Mutating a helical minibinder against a YlxR family protein

The surface this binder covered, on a YlxR family protein from Leptolyngbyales, took in the N-terminal loop, some short strands with exposed nonpolar side chains, and neighbouring loops and helices rich in arginine. The structures and binding effects described here are a prediction model's guesses, presumably sensible ones, and none was measured.

Target sequence: MKPNLRCCVSCRKIADKEDFWRIVRVYSTRTVQLDHGMGRSAYLCPTAACLQAAQKKNRLARALRVTVPETLYQVLWQRLAEDSASPRTPDPDATFPSSQASPPVQGLG

Starting binder, 91 residues: SEEELEEYLRELASLAKQGDLEGFDDLLHQVASNFLRQGKEAKKEFKSFRSSVVELVKEAKPGNEAELMEIVDDVFEMYEEAFEELEEENQ

Here is the predicted structure of the unmutated complex.
Amino acid sequence: MKPNLRCCVSCRKIADKEDFWRIVRVYSTRTVQLDHGMGRSAYLCPTAACLQAAQKKNRLARALRVTVPETLYQVLWQRLAEDSASPRTPDPDATFPSSQASPPVQGLG
Amino acid sequence: SEEELEEYLRELASLAKQGDLEGFDDLLHQVASNFLRQGKEAKKEFKSFRSSVVELVKEAKPGNEAELMEIVDDVFEMYEEAFEELEEENQ
């Protein structure tokens, strides 16, 4: 089976594309989005070191030839925070598919 | 290998003929990453590969040639920059 490799824009690690976040400048709209879409694609290790380096050195904007909105970086940092909270003590019974779309504490002010 | 590269070129040509932008982009990234993994000595072959890919897109005469060529330009520009970084590590 041929490996489906990509290269991280920050550290140049070469690994399976599933090991990376994909950031896309969509061909038709020239807007930047995560994970899906058809356009110029850049790949980034899902680590704080690589994300910080990408922001600091403007690696995503250079790779995509477009200004990357700050909200995109905020989403990626949120992913890292969620990842860090989950993997240390995963509850094998913890399935929150119903609460992922609509948090139950939304009414607490 | 030359045999593996010719197989990749045939697959890319088929995807270009179909106008399959997603498949073409996906395979092109895969092959470019394979070149980069071989190290800086693969840079000359990678540049020759670009010429072959341009030719197969033009020969396929796809309805979306401009979009396919943008993918080609984008991927090769990104990986040529990565090759330049490898050469700088030797200095």
């Amino acid at each position: 089976m041929k490996p489906n490799l990509r290269c991280c824009v920050s550290c140049r690690k070469i690994a399976d594309k599933e090991d990376f976040w994909r950031i896309v400048r969509v061909y038709s709209t020239r807007t930047v989005q995560l994970d899906h879409g058809m356009g110029r694609s850049a790949y980034l290790c899902p680590t704080a070191a690589c994300l910080q380096a990408a922001q600091k050195k403007n690696r995503l904007a250079r790779a995509l030839r477009v200004t990357v909105p700050e909200t995109l970086y905020q989403v990626l940092w949120q992913r890292l925070a969620e990842d860090s909270a989950s993997p240390r003590t995963p509850d094998p019974d913890a399935t929150f598919p119903s609460s992922q779309a609509s948090p139950p504490v939304q009414g607490l002010g | 290998s030359e045999e593996e590269l010719e197989e990749y070129l045939r697959e890319l040509a088929s995807l270009a003929k179909q106008g399959d932008l997603e498949g073409f982009d996906d395979l092109l990234h895969q092959v470019a990453s394979n070149f980069l993994r071989q190290g800086k000595e693969a840079k000359k072959e990678f540049k020759s590969f670009r010429s072959s890919v341009v030719e197969l897109v033009k020969e396929a005469k796809p309805g979306n040639e401009a979009e396919l060529m943008e993918i080609v330009d984008d991927v090769f520009e990104m990986y040529e920059e990565a090759f330049e970084e490898l050469e700088e590590e030797n200095q």

At the start, binder helix 2 lay against the target's Leu5, Arg6 and Ile14, while helix 4 offered acidic side chains to target arginines. Each trial was made from, and compared with, the best design so far, which I call the reference.

In the H29Q variant, predicted recognition of the target was better. The binder's His29, in helix 2, had rested against target Arg6 and Tyr43. Glutamine kept those contacts and added a hydrogen bond to the backbone of target Ser41, while binder Asp25 gained a salt bridge to target Arg40. The flexible amide probably reached a partner that the ring could not. This became the reference.

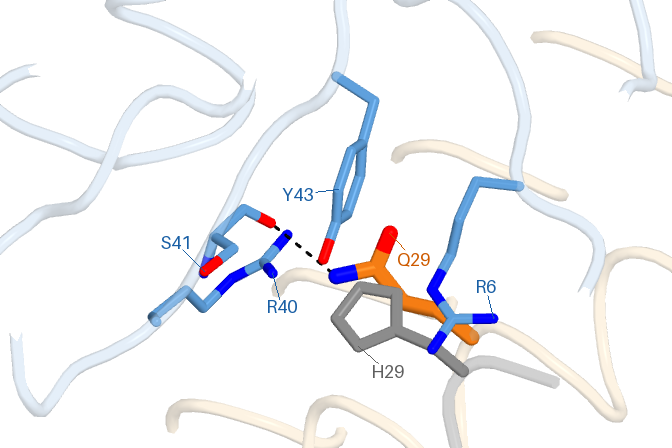
H29Q beside target Arg6, Arg40, Ser41 and Tyr43, with the old side chain gray, the new one orange and target residues blue. Throughout, dashed lines are the polar contacts of just the one model drawn; the text goes by what most predictions agree on, which may be fewer bonds.

With S33Y and A82Q, the design likely ranked far below the reference as a binder. Binder Ser33 had sat against target Leu5 and Arg6, hydrogen bonding to the Leu5 backbone, and binder Ala82 had touched target Arg12. The variant could not be placed reliably on the target. Tyrosine may have been too large for the serine's spot, but neither mutation was tested alone.

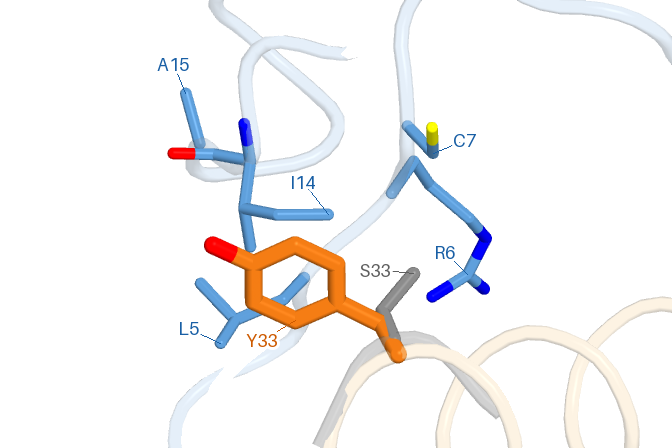
S33Y laid onto the earlier design's pose, with target Leu5, Arg6, Cys7, Ile14 and Ala15.

With E70K, the binder's modelled hold on the target loosened. Glu70, in binder helix 4, had formed salt bridges with target Arg25 and Arg30, whereas lysine found no lasting partner. A positive charge was presumably unwelcome beside those arginines.

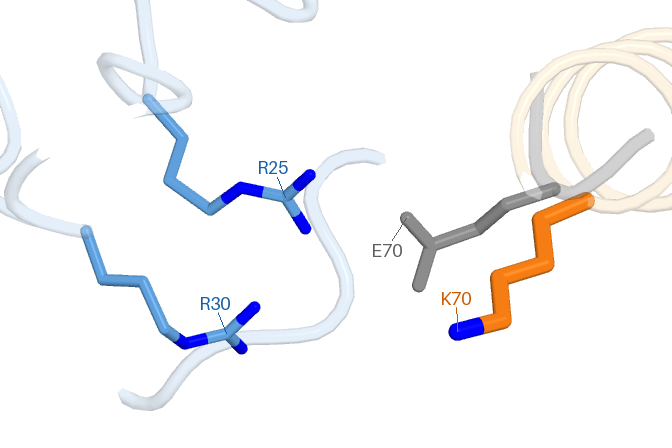
E70K with target Arg25 and Arg30.

For predicted binding, M78I was harmful. Binder Met78, also in helix 4, had only grazed target Cys7, Val9, Arg12 and Ala63, and isoleucine lay just as loosely by Arg12, Arg40 and Ala63. Such faint contacts did not explain the loss.

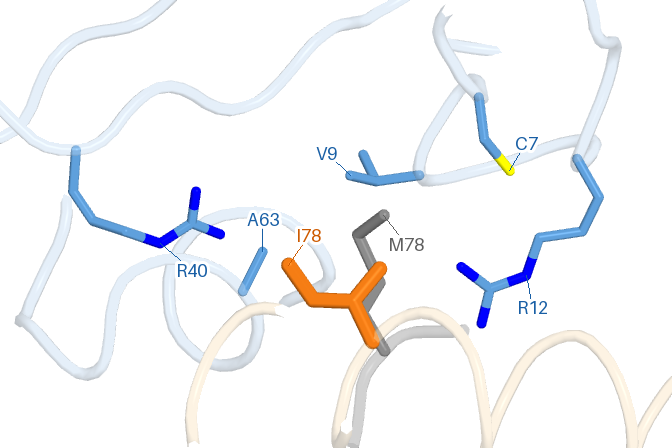
M78I with target Cys7, Val9, Arg12, Arg40 and Ala63.

In the variant with L21F and Q29I, computed recognition was poorer. Binder Leu21 had leaned on target Tyr27 and made a backbone hydrogen bond to it, while phenylalanine hardly reached it. Isoleucine at 29 lost the bond to target Ser41 and the close fit against Arg6 and Tyr43. Hydrogen bonds from binder Asp25, Asp26 and Ser33 also disappeared, suggesting that helix 2 sat less well overall.

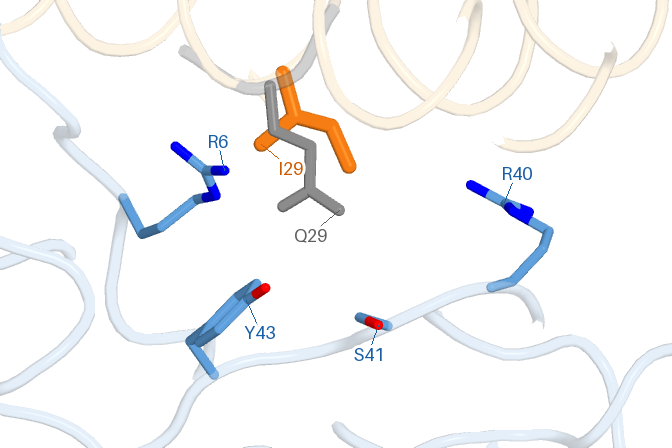
Q29I with target Arg6, Arg40, Ser41 and Tyr43.

With R37M, the design was expected to bind about as well as the reference, which stayed in place. Binder Arg37 had lain across target Leu5 and Ile14, and methionine kept only Ile14. Nonpolar contact there apparently sufficed without the charge.

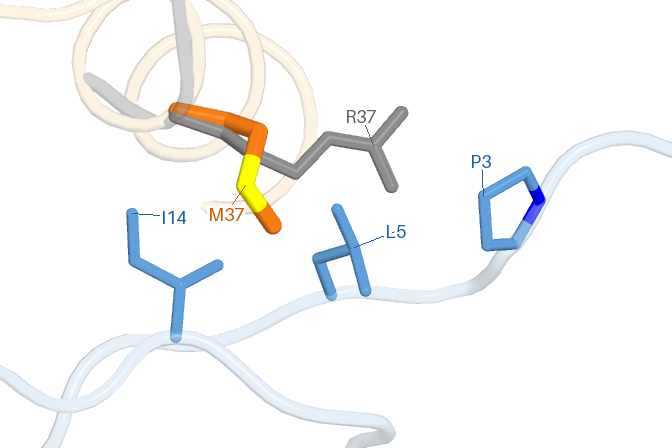
R37M with target Pro3, Leu5 and Ile14.

With E22K and Q29S, the predicted hold loosened greatly. Binder Glu22 had paired with target Arg22 and touched Met38, but lysine brought a like charge near target Lys17. Serine at 29 still met target Arg6 but no longer reached Tyr43 or Ser41, and binder Asp25 and Asp26 lost polar contacts. Repulsion and the shorter side chain could both have contributed.

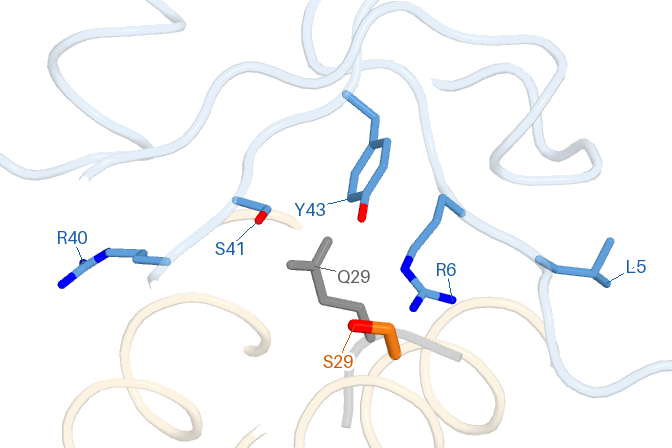
Q29S with target Leu5, Arg6, Arg40, Ser41 and Tyr43.

For modelled binding, Q29W together with S33M was harmful. Tryptophan still covered target Arg6 and Tyr43, and methionine spread over target Leu5, Arg6, Cys7 and Ile14. However, the hydrogen bonds to the target backbone at Ser41 and Leu5 were gone, as were salt bridges from binder Glu22 and Asp25. The added bulk may have displaced helix 2.

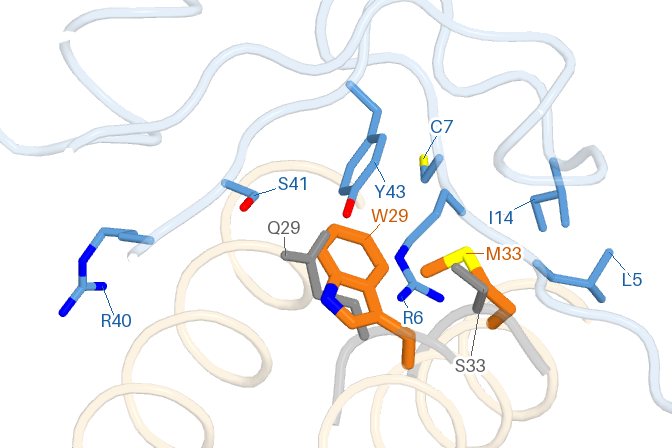
S33M and Q29W with target Leu5, Arg6, Cys7, Ile14, Arg40, Ser41 and Tyr43.

In the variant combining E11M, R37M, E67M and A82F, predicted recognition was better. Binder position 11 stayed clear of the target, and Met37 again touched target Ile14. Met67 reached target Tyr27, where glutamate had made no stable contact, and Phe82 settled on target Cys7 and Val9 in place of alanine's contact with Arg12. Elsewhere, binder Gln29 gained a hydrogen bond to target Arg6 and binder Glu70 met Tyr27, while binder Glu22 and Asp25 lost salt bridges. New nonpolar packing along helix 4 was a plausible cause, though no single mutation could be credited. All four passed into the new reference.

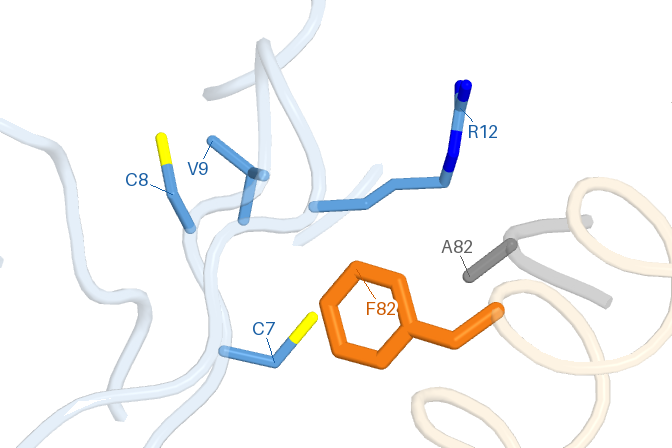
A82F with target Cys7, Cys8, Val9 and Arg12.

With E22R, N34I, D74N and M78K, the design likely ranked below the reference as a binder. Arginine at 22 largely let go of target Met38, and position 34 only skimmed target Leu5 either way. Asparagine at 74 replaced a salt bridge to target Arg40 with a hydrogen bond and lost the bond to Tyr27. Lysine at 78 traded contact with target Ala63 for a bond to the Ser41 backbone. Together they made the binder more positive, which probably suited this basic surface poorly.

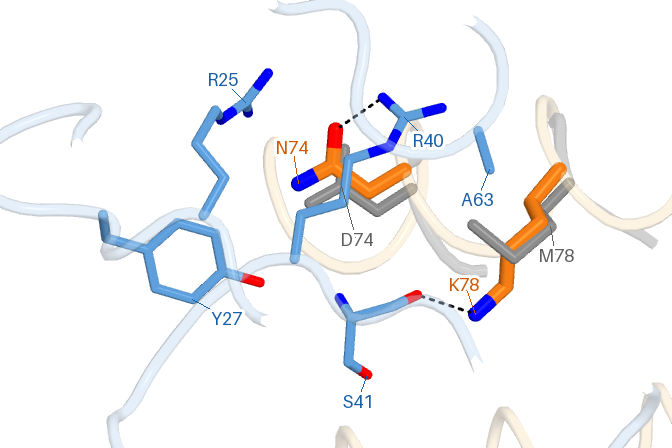
D74N and M78K with target Arg25, Tyr27, Arg40, Ser41 and Ala63.

With E22I, the computed hold loosened. Binder Glu22 had rested on target Met38, which isoleucine scarcely met, although binder Leu21 picked up that contact. Poorer packing at 22 or the loss of negative charge could have been responsible, and either would fit the lysine and arginine variants too.

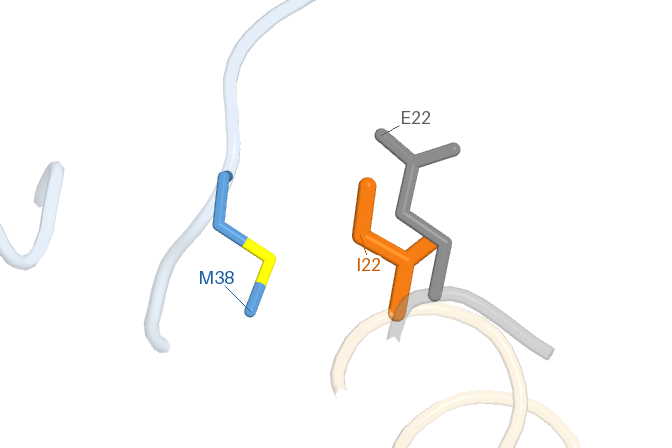
E22I with target Met38.

For predicted binding, Q30H together with E70Q was beneficial. Binder Gln30 had touched only target Asn4. Histidine nestled among target Met1, Pro3 and Leu5 and hydrogen bonded to the backbone of Asn4 and Leu5. Binder Asp26 lost hydrogen bonds but, along with Leu27, gained contact with target Pro3. Position 70 lay against target Tyr27 before and after, its earlier salt bridges already absent. The contacts pointed toward the histidine, although the trial did not isolate it, and both mutations were carried forward.

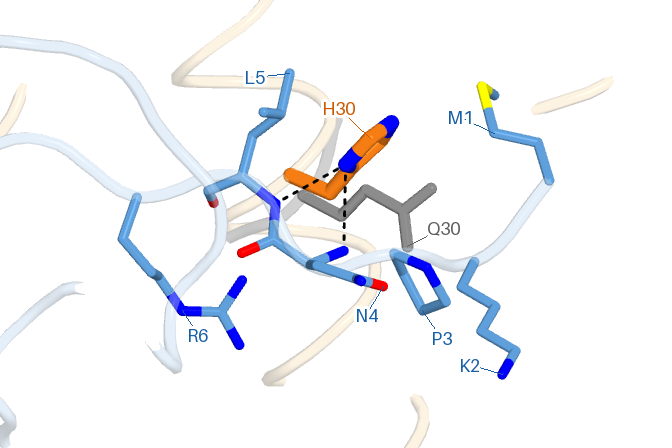
Q30H with target Met1, Lys2, Pro3, Asn4, Leu5 and Arg6.

In the variant with L27V and N64E, modelled recognition was intact but no better. Valine touched target Pro3 as leucine had, and binder position 64 had no regular partner in either form. The interface changed little, and neither mutation was kept.

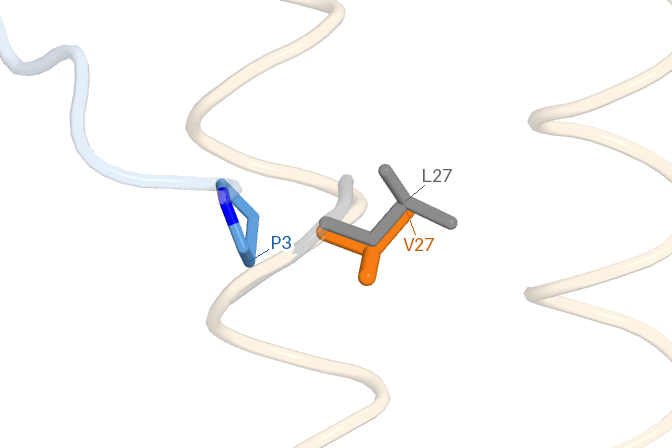
L27V with target Pro3.

With S33A, the design likely ranked alongside the reference as a binder. Alanine gave up the hydrogen bond to the target's Leu5 backbone but fitted against Leu5 and Arg6, and binder Tyr79 gained a bond to the backbone of target Cys7. Taken with the tyrosine and methionine variants, this suggested that small size mattered more than the hydroxyl. The reference retained serine.

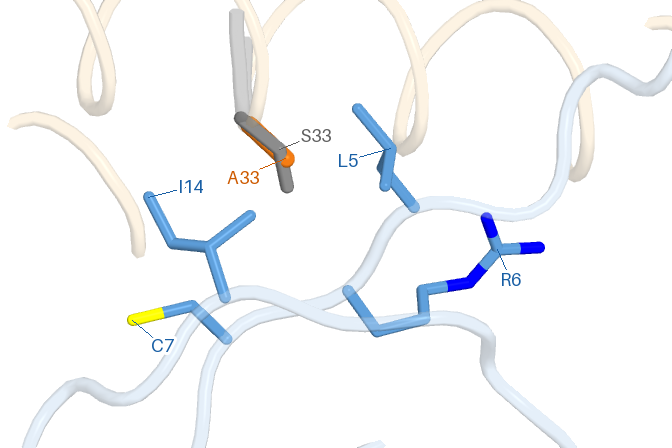
S33A with target Leu5, Arg6, Cys7 and Ile14.

With D74Q, the expected hold on the target loosened. Binder Asp74 had combined a salt bridge to target Arg40 with a hydrogen bond to Tyr27. Glutamine merely lay against Arg40, and binder Met78 lost its contact with that arginine. As the asparagine variant had hinted, a short, charged side chain seemed to suit this spot.

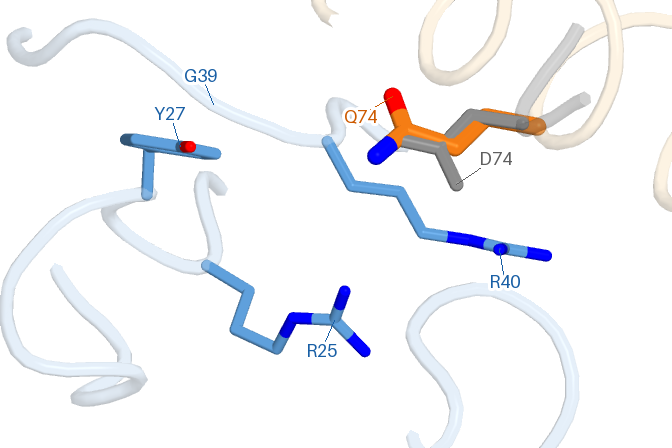
D74Q with target Arg25, Tyr27, Gly39 and Arg40.

For computed binding, Q29T together with Y79W was very harmful. Binder Gln29 had hydrogen bonded to target Arg6, and binder Tyr79 had covered target Cys7. No trustworthy arrangement of the complex emerged, so there were no new contacts to explain the result or divide the blame.

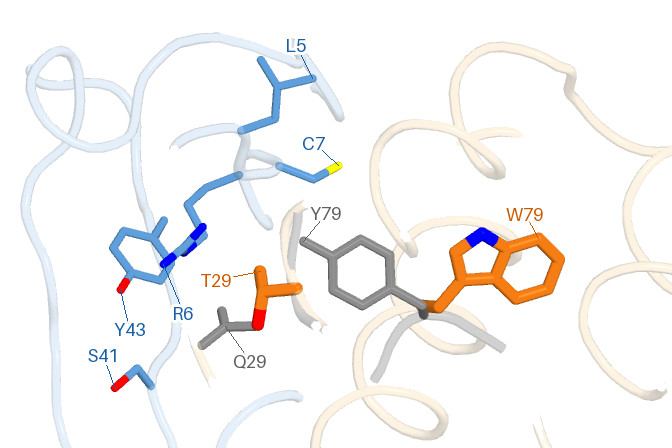
Q29T and Y79W laid onto the earlier design's pose, with target Leu5, Arg6, Cys7, Ser41 and Tyr43.

The best design overall carried E11M, H29Q, Q30H, R37M, E67M, E70Q and A82F. It was predicted to bind far better than the start, with a confidently modelled interface.

Final binder sequence: SEEELEEYLRMLASLAKQGDLEGFDDLLQHVASNFLMQGKEAKKEFKSFRSSVVELVKEAKPGNEAMLMQIVDDVFEMYEEFFEELEEENQ

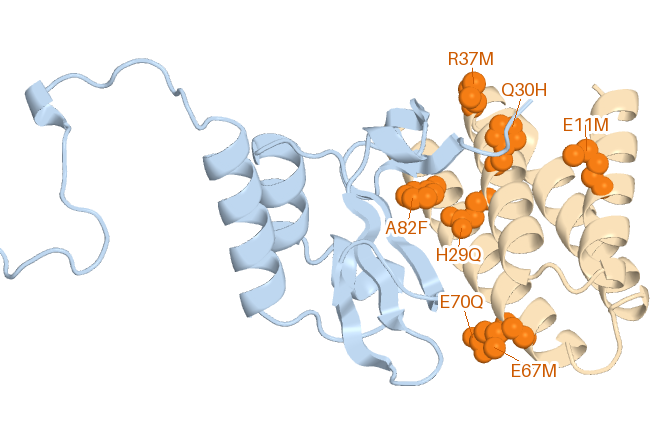
The whole final complex, with the target pale blue, the binder pale orange and side chains that differ from the start as orange spheres.

On binder helix 2, the predictions favored polar side chains able to both pack and hydrogen bond: glutamine at 29 against target Arg6, and histidine at 30 against the N-terminal loop. They also favored a small residue at 33 and glutamate at 22. Binder Leu36 covered target Cys7 and Ile14, and either arginine or methionine served at 37.

On helix 4, the favored design placed Met67, Gln70 and Ile71 around target Tyr27, and the aromatic Tyr79 and Phe82 over the target strand bearing Cys7. Single mutations supported aspartate at 74, facing target Arg40, and methionine over isoleucine at 78. Binder Glu77, Glu81, Glu85 and Glu89 paired with target arginines, though they were never varied. The predictions argued against adding positive charge facing this surface, neutralizing Asp74 and, on the weaker evidence of paired mutations, enlarging position 33 or exchanging Gln29 for a shorter, branched or much bulkier residue.